Designing a minibinder against FecA

A methionine, flanked by leucines and with a lysine nearby, marks the site studied here on FecA, the Fe(3+) dicitrate transport protein of Enterobacteriaceae. The 73-residue binder pairs its first strand with the target strand carrying that methionine and lays a helix alongside. All structures and outcomes here come from computation, not from experiment.

Target sequence: MTSATLTPTLDNVSVYASYAYVNAEIREKGDTYGNQVPFSPKHKGTLGVDYKLGSWTFNLNSDFQSSQFADNANTVKESADGSTGRIPGFMLWGASVAYDFGPQMADLNLAFGVKNIFDQDYFIRSYDDNNKGIYAGQPRTLYMQGALKF

Starting binder: IPLQFYVEGDENGKATKEITYKREVDEDGNVTVTITEYEGDDLPDNRDDLEYFALFLQLAAEAAAEAARLAAQ

Folding the sequences together gives this model.
């Protein structure tokens, strides 16, 4: 596995990026030798920009990953129920704005943002005791948050 | 007493998720952080059916009151 992170900063601008590469292959003898391990996308990463203007912080970000396989056979054609086949990669975008109220308000910070701006359909692996399959990822979602600095 | 709060809404604006972080300090100075998460139909009764913006304003007001209380110490 190879990964890297970059966080260059100017006075008002922070840029961040991270990247991971994983090439996991099946090494057991048989029909699947040399195939990709299921649920192991080769490429994953994040990138984003923060811009500060006074008490305001604006963010634009992205998360991405490459396609992956759902079975040891590395089946490409999607089954009728979607449980096998190549799981497509995705690139998700988000944005947010935050306001810092300063020390007289215990450094209260309030933020508003959007996940999955383009409402891309994508799939995630779910792990729980009732389901071992693939779920749709979160659609376009509005969020708000607040925090006190301590 | 919440130190952090987070609310999600669907594209129609209905609140669908609430997470709060509660920080407690005992008389010996030990810090405990409790995370409470509600999702979908599990939202508390006093927050049920609120639009996510209204829920956020309620949580922000509670946090501002707590911030003012802490600053007075």
């Amino acid at each position: 596995m190879t990964s890297a992170t970059l966080t260059p900063t100017l006075d008002n601008v922070s840029v961040y990026a991270s990247y991971a590469y994983v090439n996991a292959e099946i090494r057991e003898k048989g029909d699947t030798y040399g195939n990709q391990v299921p649920f192991s996308p080769k490429h994953k990463g994040t990138l984003g920009v923060d811009y500060k203007l006074g008490s305001w912080t604006f963010n634009l970000n992205s998360d991405f990953q490459s396609s992956q396989f759902a079975d040891n056979a590395n089946t490409v054609k999607e089954s009728a129920d979607g449980s096998t086949g190549r799981i497509p990669g995705f690139m998700l975008w988000g944005a947010s704005v935050a306001y810092d109220f300063g020390p007289q308000m215990a450094d209260l910070n309030l933020a508003f943002g959007v996940k999955n701006i383009f409402d891309q359909d994508y799939f995630i692996r779910s792990y729980d005791d009732n389901n071992k399959g693939i779920y749709a990822g979160q659609p376009r979602t509005l969020y708000m948050q607040g925090a006190l600095k301590f | 007493i919440p130190l952090q709060f987070y609310v999600e809404g669907d594209e129609n604006g209905k609140a669908t998720k609430e997470i709060t972080y509660k920080r407690e300090v005992d008389e010996d100075g030990n810090v405990t952080v409790t995370i409470t998460e509600y999702e979908g139909d599990d939202l508390p009764d006093n927050r049920d059916d609120l639009e996510y913006f209204a829920l956020f304003l309620q949580l922000a007001a509670e946090a501002a009151a707590e911030a003012a209380r802490l600053a007075a110490q």

Every mutation is in the binder, and residues numbered above 100 belong to the target.

1. Binder Phe5 rests against target Gln145 and Gly146, forming a backbone hydrogen bond with the latter. What does Phe5 to Tyr do? Prediction: Computed binding goes down sharply, and no reliable bound arrangement emerges. The added hydroxyl probably sits poorly in a place suited to nonpolar groups.

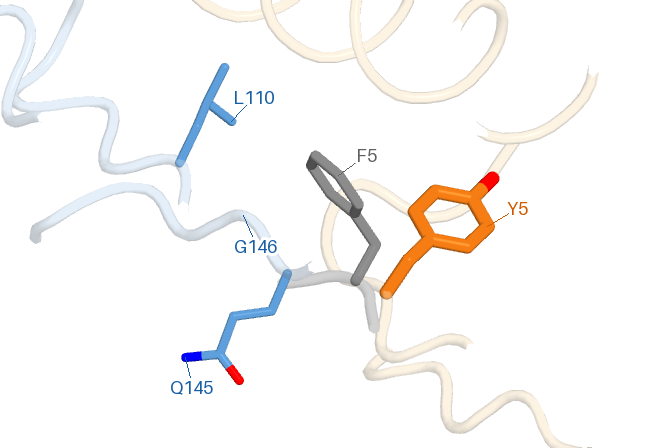
Phe5 to Tyr is overlaid on the earlier pose, with the old side chain gray, the new one orange, and target Leu110, Gln145 and Gly146 blue. Here and below, any dashes link polar atoms that lie close in one sampled model; a bond that most other predictions lack is treated as absent in the text.

2. What about Phe5 to Gln, at the same spot by Gln145 and Gly146? Prediction: Again computed binding falls steeply, leaving the binder's placement uncertain. Burying an amide without hydrogen-bond partners is a likely cost.

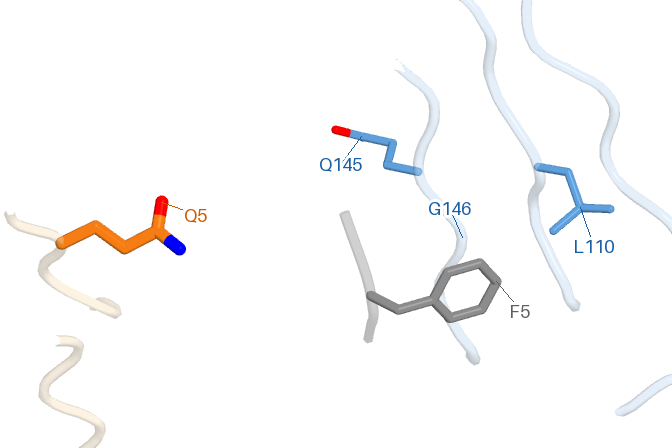
Phe5 to Gln is overlaid on the earlier pose near target Leu110, Gln145 and Gly146.

3. Tyr52, on the binder's helix, touches target Phe112, Leu142 and Met144. What if Tyr52 to Met accompanies Phe5 to Ile, beside Gln145 and Gly146? Prediction: Computed binding goes far down, with no dependable pose. Two aromatic rings are removed together, so this trial cannot assign the loss to either.

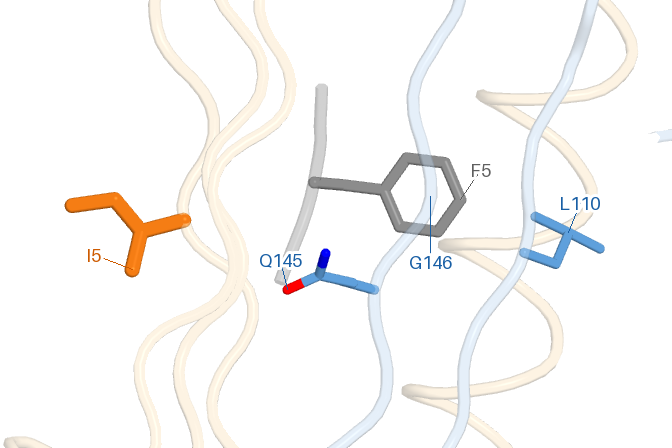
Phe5 to Ile is superimposed on the earlier pose by target Leu110, Gln145 and Gly146.

4. Suppose Tyr52 to Met comes with Val7 to Gly, where the binder's backbone bonds to target Met144? Prediction: The drop in computed binding is large, and the complex cannot be modelled confidently. Glycine may loosen the pairing strand, but Met52, shared with trial 3, could also be responsible.

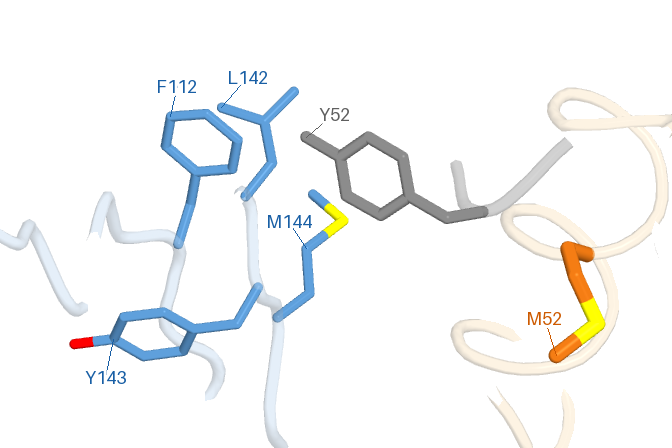
Tyr52 to Met is overlaid on the earlier pose near target Phe112, Leu142, Tyr143 and Met144.

5. Ile1 has no lasting target contact, while Gly9 makes a backbone hydrogen bond to target Leu142. How do Ile1 to Gly and Gly9 to Phe fare together? Prediction: Computed binding goes up, and both mutations enter the best design so far. Phe9 keeps the backbone bond and adds side-chain contact with Leu142. Elsewhere, Phe5 reaches Met144, Phe56 reaches Phe101 and Leu59 reaches Leu108, while Tyr52 leaves its three partners. Phenylalanine plausibly covers nonpolar surface and steadies the strand, though its effect is not separated from that of Gly1.

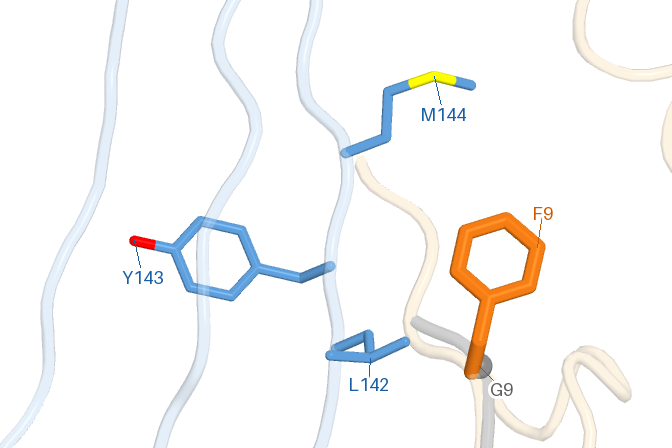
Gly9 to Phe appears with target Leu142, Tyr143 and Met144.

6. Gln4 lies against target Ala147. What follows from Gln4 to Val? Prediction: Computed binding holds about level, and Gln4 stays. Val4 makes no persistent target contact, and Phe56 gains contact with Met144 and Gln145 as Phe5 loses its packing. The Ala147 contact seems to matter little.

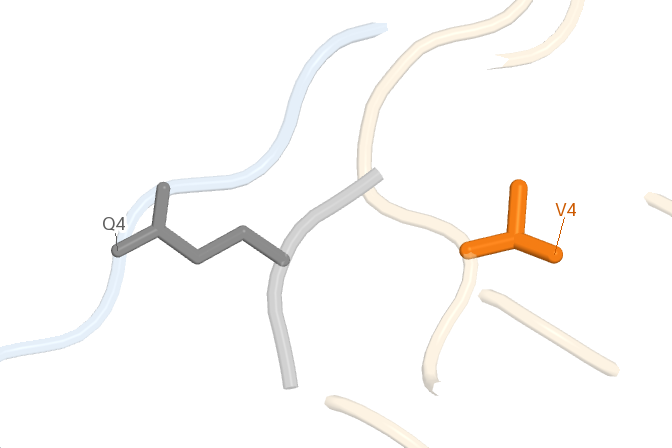
Gln4 to Val is shown with the old binder laid onto the new pose and no target residue close enough to draw.

7. Phe5 now touches target Met144, Gln145 and Gly146, and helix residue Leu59 touches Leu108, Gly146, Ala147 and Leu148. What comes of Phe5 to Ser with Leu59 to Val? Prediction: The pair sends computed binding down. Ser5 keeps only the backbone bond and Val59 only the Leu148 contact, while Phe56 shifts from Phe101 to the residues Phe5 covered. Lost nonpolar packing is the likely cause, at either position or both.

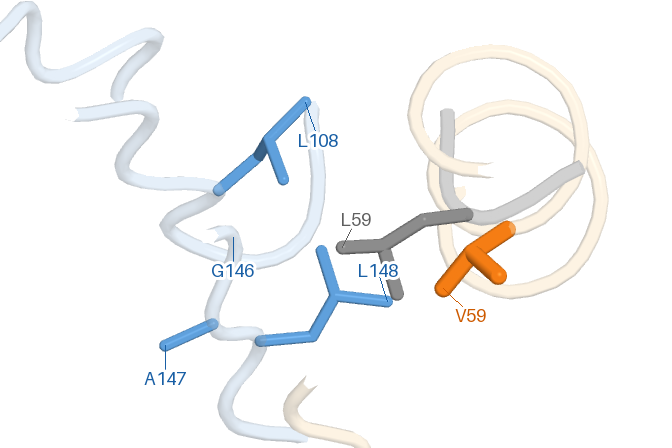
Leu59 to Val is shown beside target Leu108, Gly146, Ala147 and Leu148.

8. Tyr6 hydrogen-bonds to target Lys115 and lies against Tyr143 and Gln145, while Phe56 meets Phe101, Leu108 and Leu110. What happens with Tyr6 to Phe plus Phe56 to Tyr? Prediction: Computed binding goes down. Phe6 retains its packing but lacks the bond to Lys115, Tyr56 has no stable contact, and binder Ala63 parts from Leu148. Either removing a paired hydroxyl or adding one among nonpolar residues could account for this.

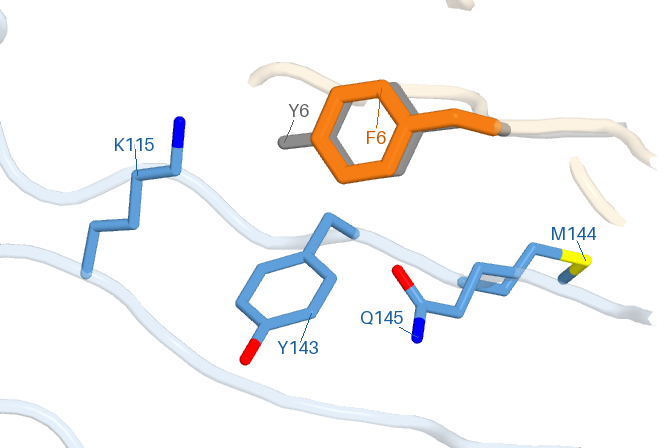
Tyr6 to Phe appears among target Lys115, Tyr143, Met144 and Gln145.

9. Phe9 meets target Leu142 through both backbone and side chain. How does Phe9 to Pro compare? Prediction: Computed binding plunges, and the binder has no credible placement. Proline lacks an amide hydrogen and restricts the backbone, so it probably disrupts strand pairing.

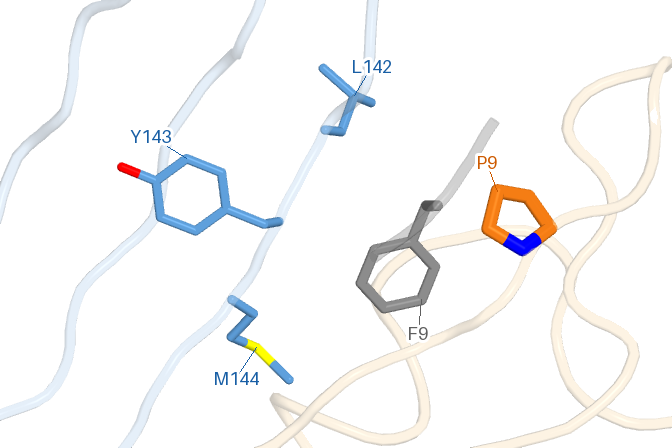
Phe9 to Pro is overlaid on the earlier pose near target Leu142, Tyr143 and Met144.

10. What does Phe56 to Ser do where the ring meets target Phe101, Leu108 and Leu110? Prediction: Computed binding declines. Ser56 makes no steady contact. Although Phe5 picks up Leu110, Leu59 loses Leu108 and Gly146, and Ala63 loses Met105. A large nonpolar side chain here apparently helps seat the helix.

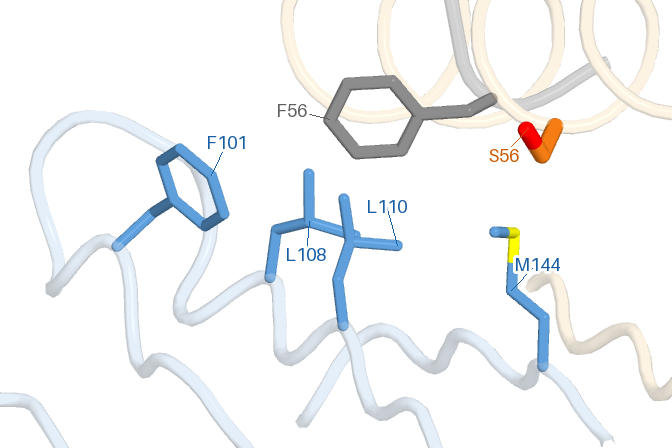
Phe56 to Ser is shown with target Phe101, Leu108, Leu110 and Met144.

11. What of Phe5 to Ile alone, replacing the ring that touches target Met144, Gln145 and Gly146? Prediction: Computed binding goes up, making this the best design so far. Ile5 keeps only the backbone bond to Gly146, while Phe56 moves from Phe101 onto Met144 and Gln145. Isoleucine is nonpolar, favors strands and may leave room for Phe56. This casts suspicion on Met52 in trial 3, although that design also lacks Gly1 and Phe9.

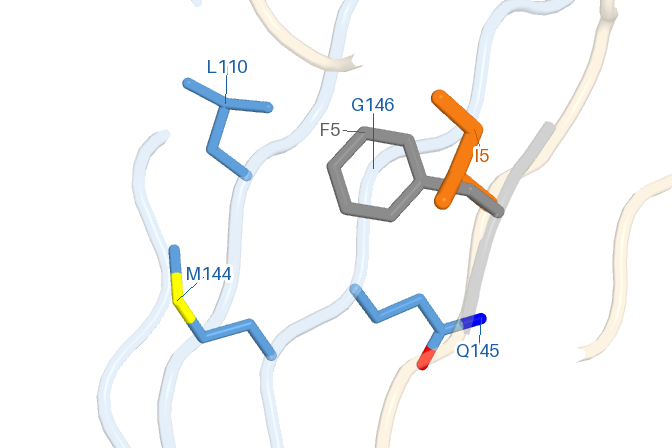
Phe5 to Ile appears beside target Leu110, Met144, Gln145 and Gly146.

12. Glu8 forms a salt bridge with target Lys115, hydrogen-bonds to Gln138 and touches Thr141. What is the effect of Glu8 to Leu? Prediction: Computed binding goes down by a wide margin. Only the Thr141 contact survives. Leucine offers neither charge nor side-chain hydrogen bonding, which this polar patch appears to need.

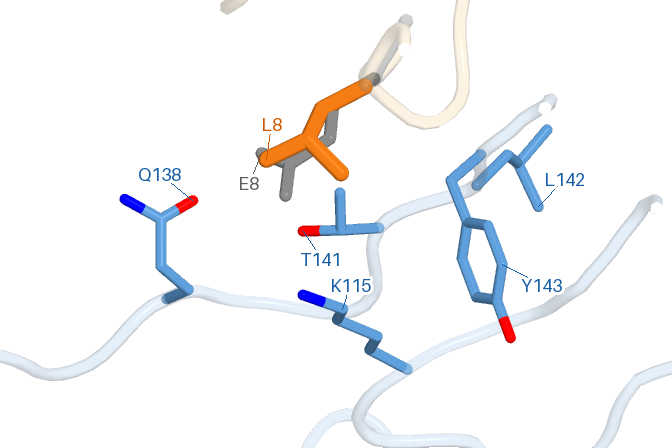
Glu8 to Leu is shown with target Lys115, Gln138, Thr141, Leu142 and Tyr143.

13. On the helix, Glu66 leans on target Ala106 and Phe150. How does Glu66 to Leu turn out? Prediction: Computed binding is essentially unchanged, so Glu66 remains. Leu66 touches only Ala106. Unlike Glu8, this glutamate has no salt bridge to the target, which may explain the tolerance.

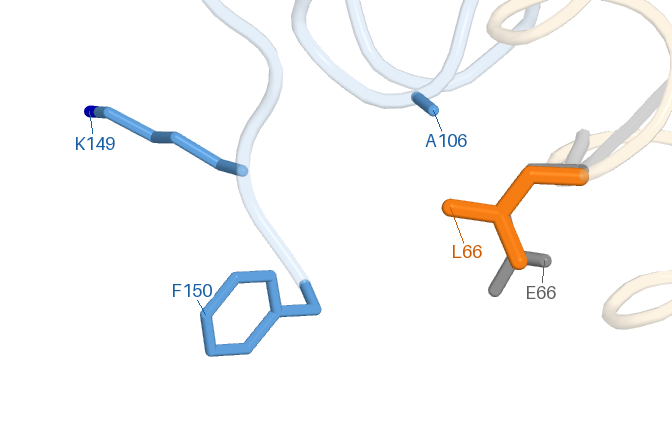
Glu66 to Leu appears near target Ala106, Lys149 and Phe150.

14. Loop residue Glu11 lies against target Arg140 and forms a salt bridge with it, close to the like-charged Asp119. Glu62 only grazes Leu148. What do Glu11 to Asp and Glu62 to Met bring? Prediction: Together they take computed binding down. Asp11 keeps the salt bridge and stays near Asp119 but loses the packing against Arg140. Met62 still only brushes Leu148, and binder Ala67 loses Met105. The shorter acid may fit less well, but neither mutation is tested alone.

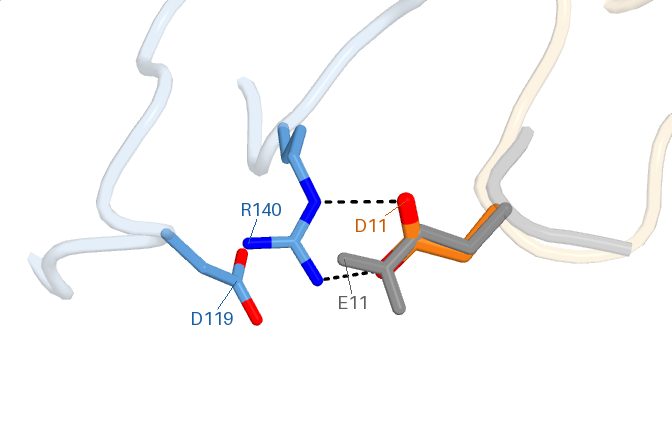
Glu11 to Asp is shown with target Asp119 and Arg140.

15. Val7 contacts the target through a backbone hydrogen bond to Met144. What happens with Val7 to Asn? Prediction: There is a steep fall in computed binding. The backbone bond persists and only the distant contact between Ala67 and Met105 disappears, so the contacts hardly explain the result. Asparagine's weaker preference for strands may contribute, as glycine's may in trial 4.

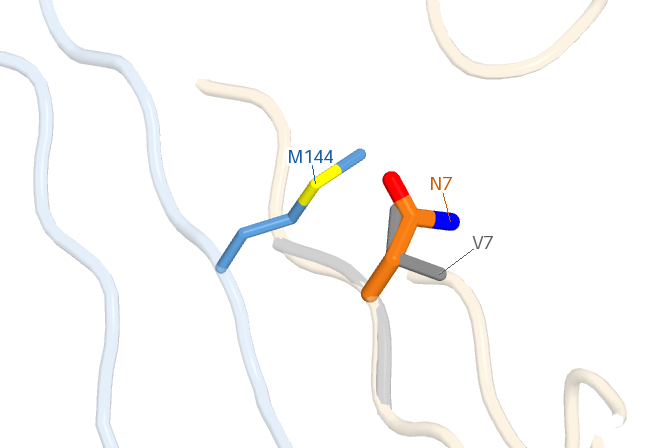
Val7 to Asn appears beside target Met144.

16. Helix residue Ala64 touches Met105 in a target loop. What does Ala64 to Tyr do? Prediction: Computed binding goes up, and the mutation is kept. Tyr64 has the same partner, Met105. Its broad ring may cover more of the methionine than a methyl group can.

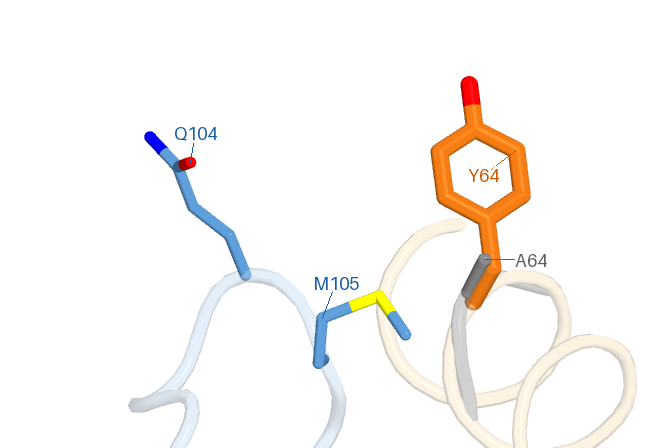
Ala64 to Tyr is shown with target Gln104 and Met105.

The best design overall comes from trial 16 and carries Ile1 to Gly, Phe5 to Ile, Gly9 to Phe and Ala64 to Tyr. Its computed binding is far above that of the start, and its interface is confidently predicted.

Final binder: GPLQIYVEFDENGKATKEITYKREVDEDGNVTVTITEYEGDDLPDNRDDLEYFALFLQLAAEAYAEAARLAAQ

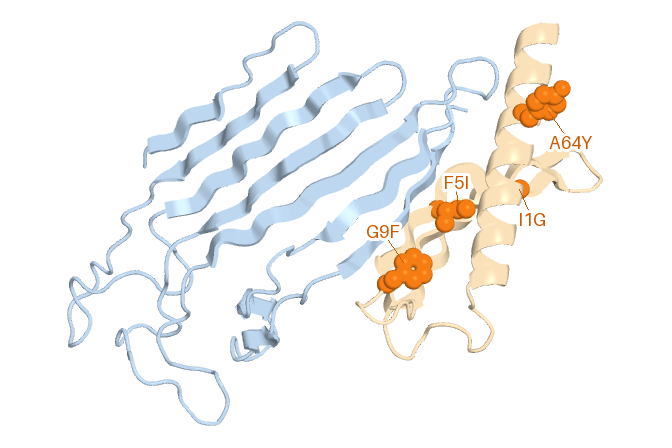
The final complex shows the target in pale blue and the binder in pale orange, with side chains that differ from the start as orange spheres.

What does this target want from a binder? The predictions favor a strand whose positions 3, 5, 7 and 9 form backbone hydrogen bonds with target Leu148, Gly146, Met144 and Leu142. Nonpolar, strand-forming side chains suit this row: Ile5, Val7 and, probably, Phe9. Polar partners complete the fit, chiefly Glu8 for Lys115 and Gln138. Tyr6 for Lys115 and Glu11 for Arg140 also look worth keeping, though they are tested only in paired mutations.

On the helix, the predictions favor Phe56 against target Leu110 and Met144, Tyr64 against Met105, and probably Leu59 against Leu108 and Leu148. Positions 4 and 66 tolerate the nonpolar replacements tried. The changes to avoid, as modelled, are polar side chains at 5, 7 or 56, proline at 9, and loss of the acid at 8.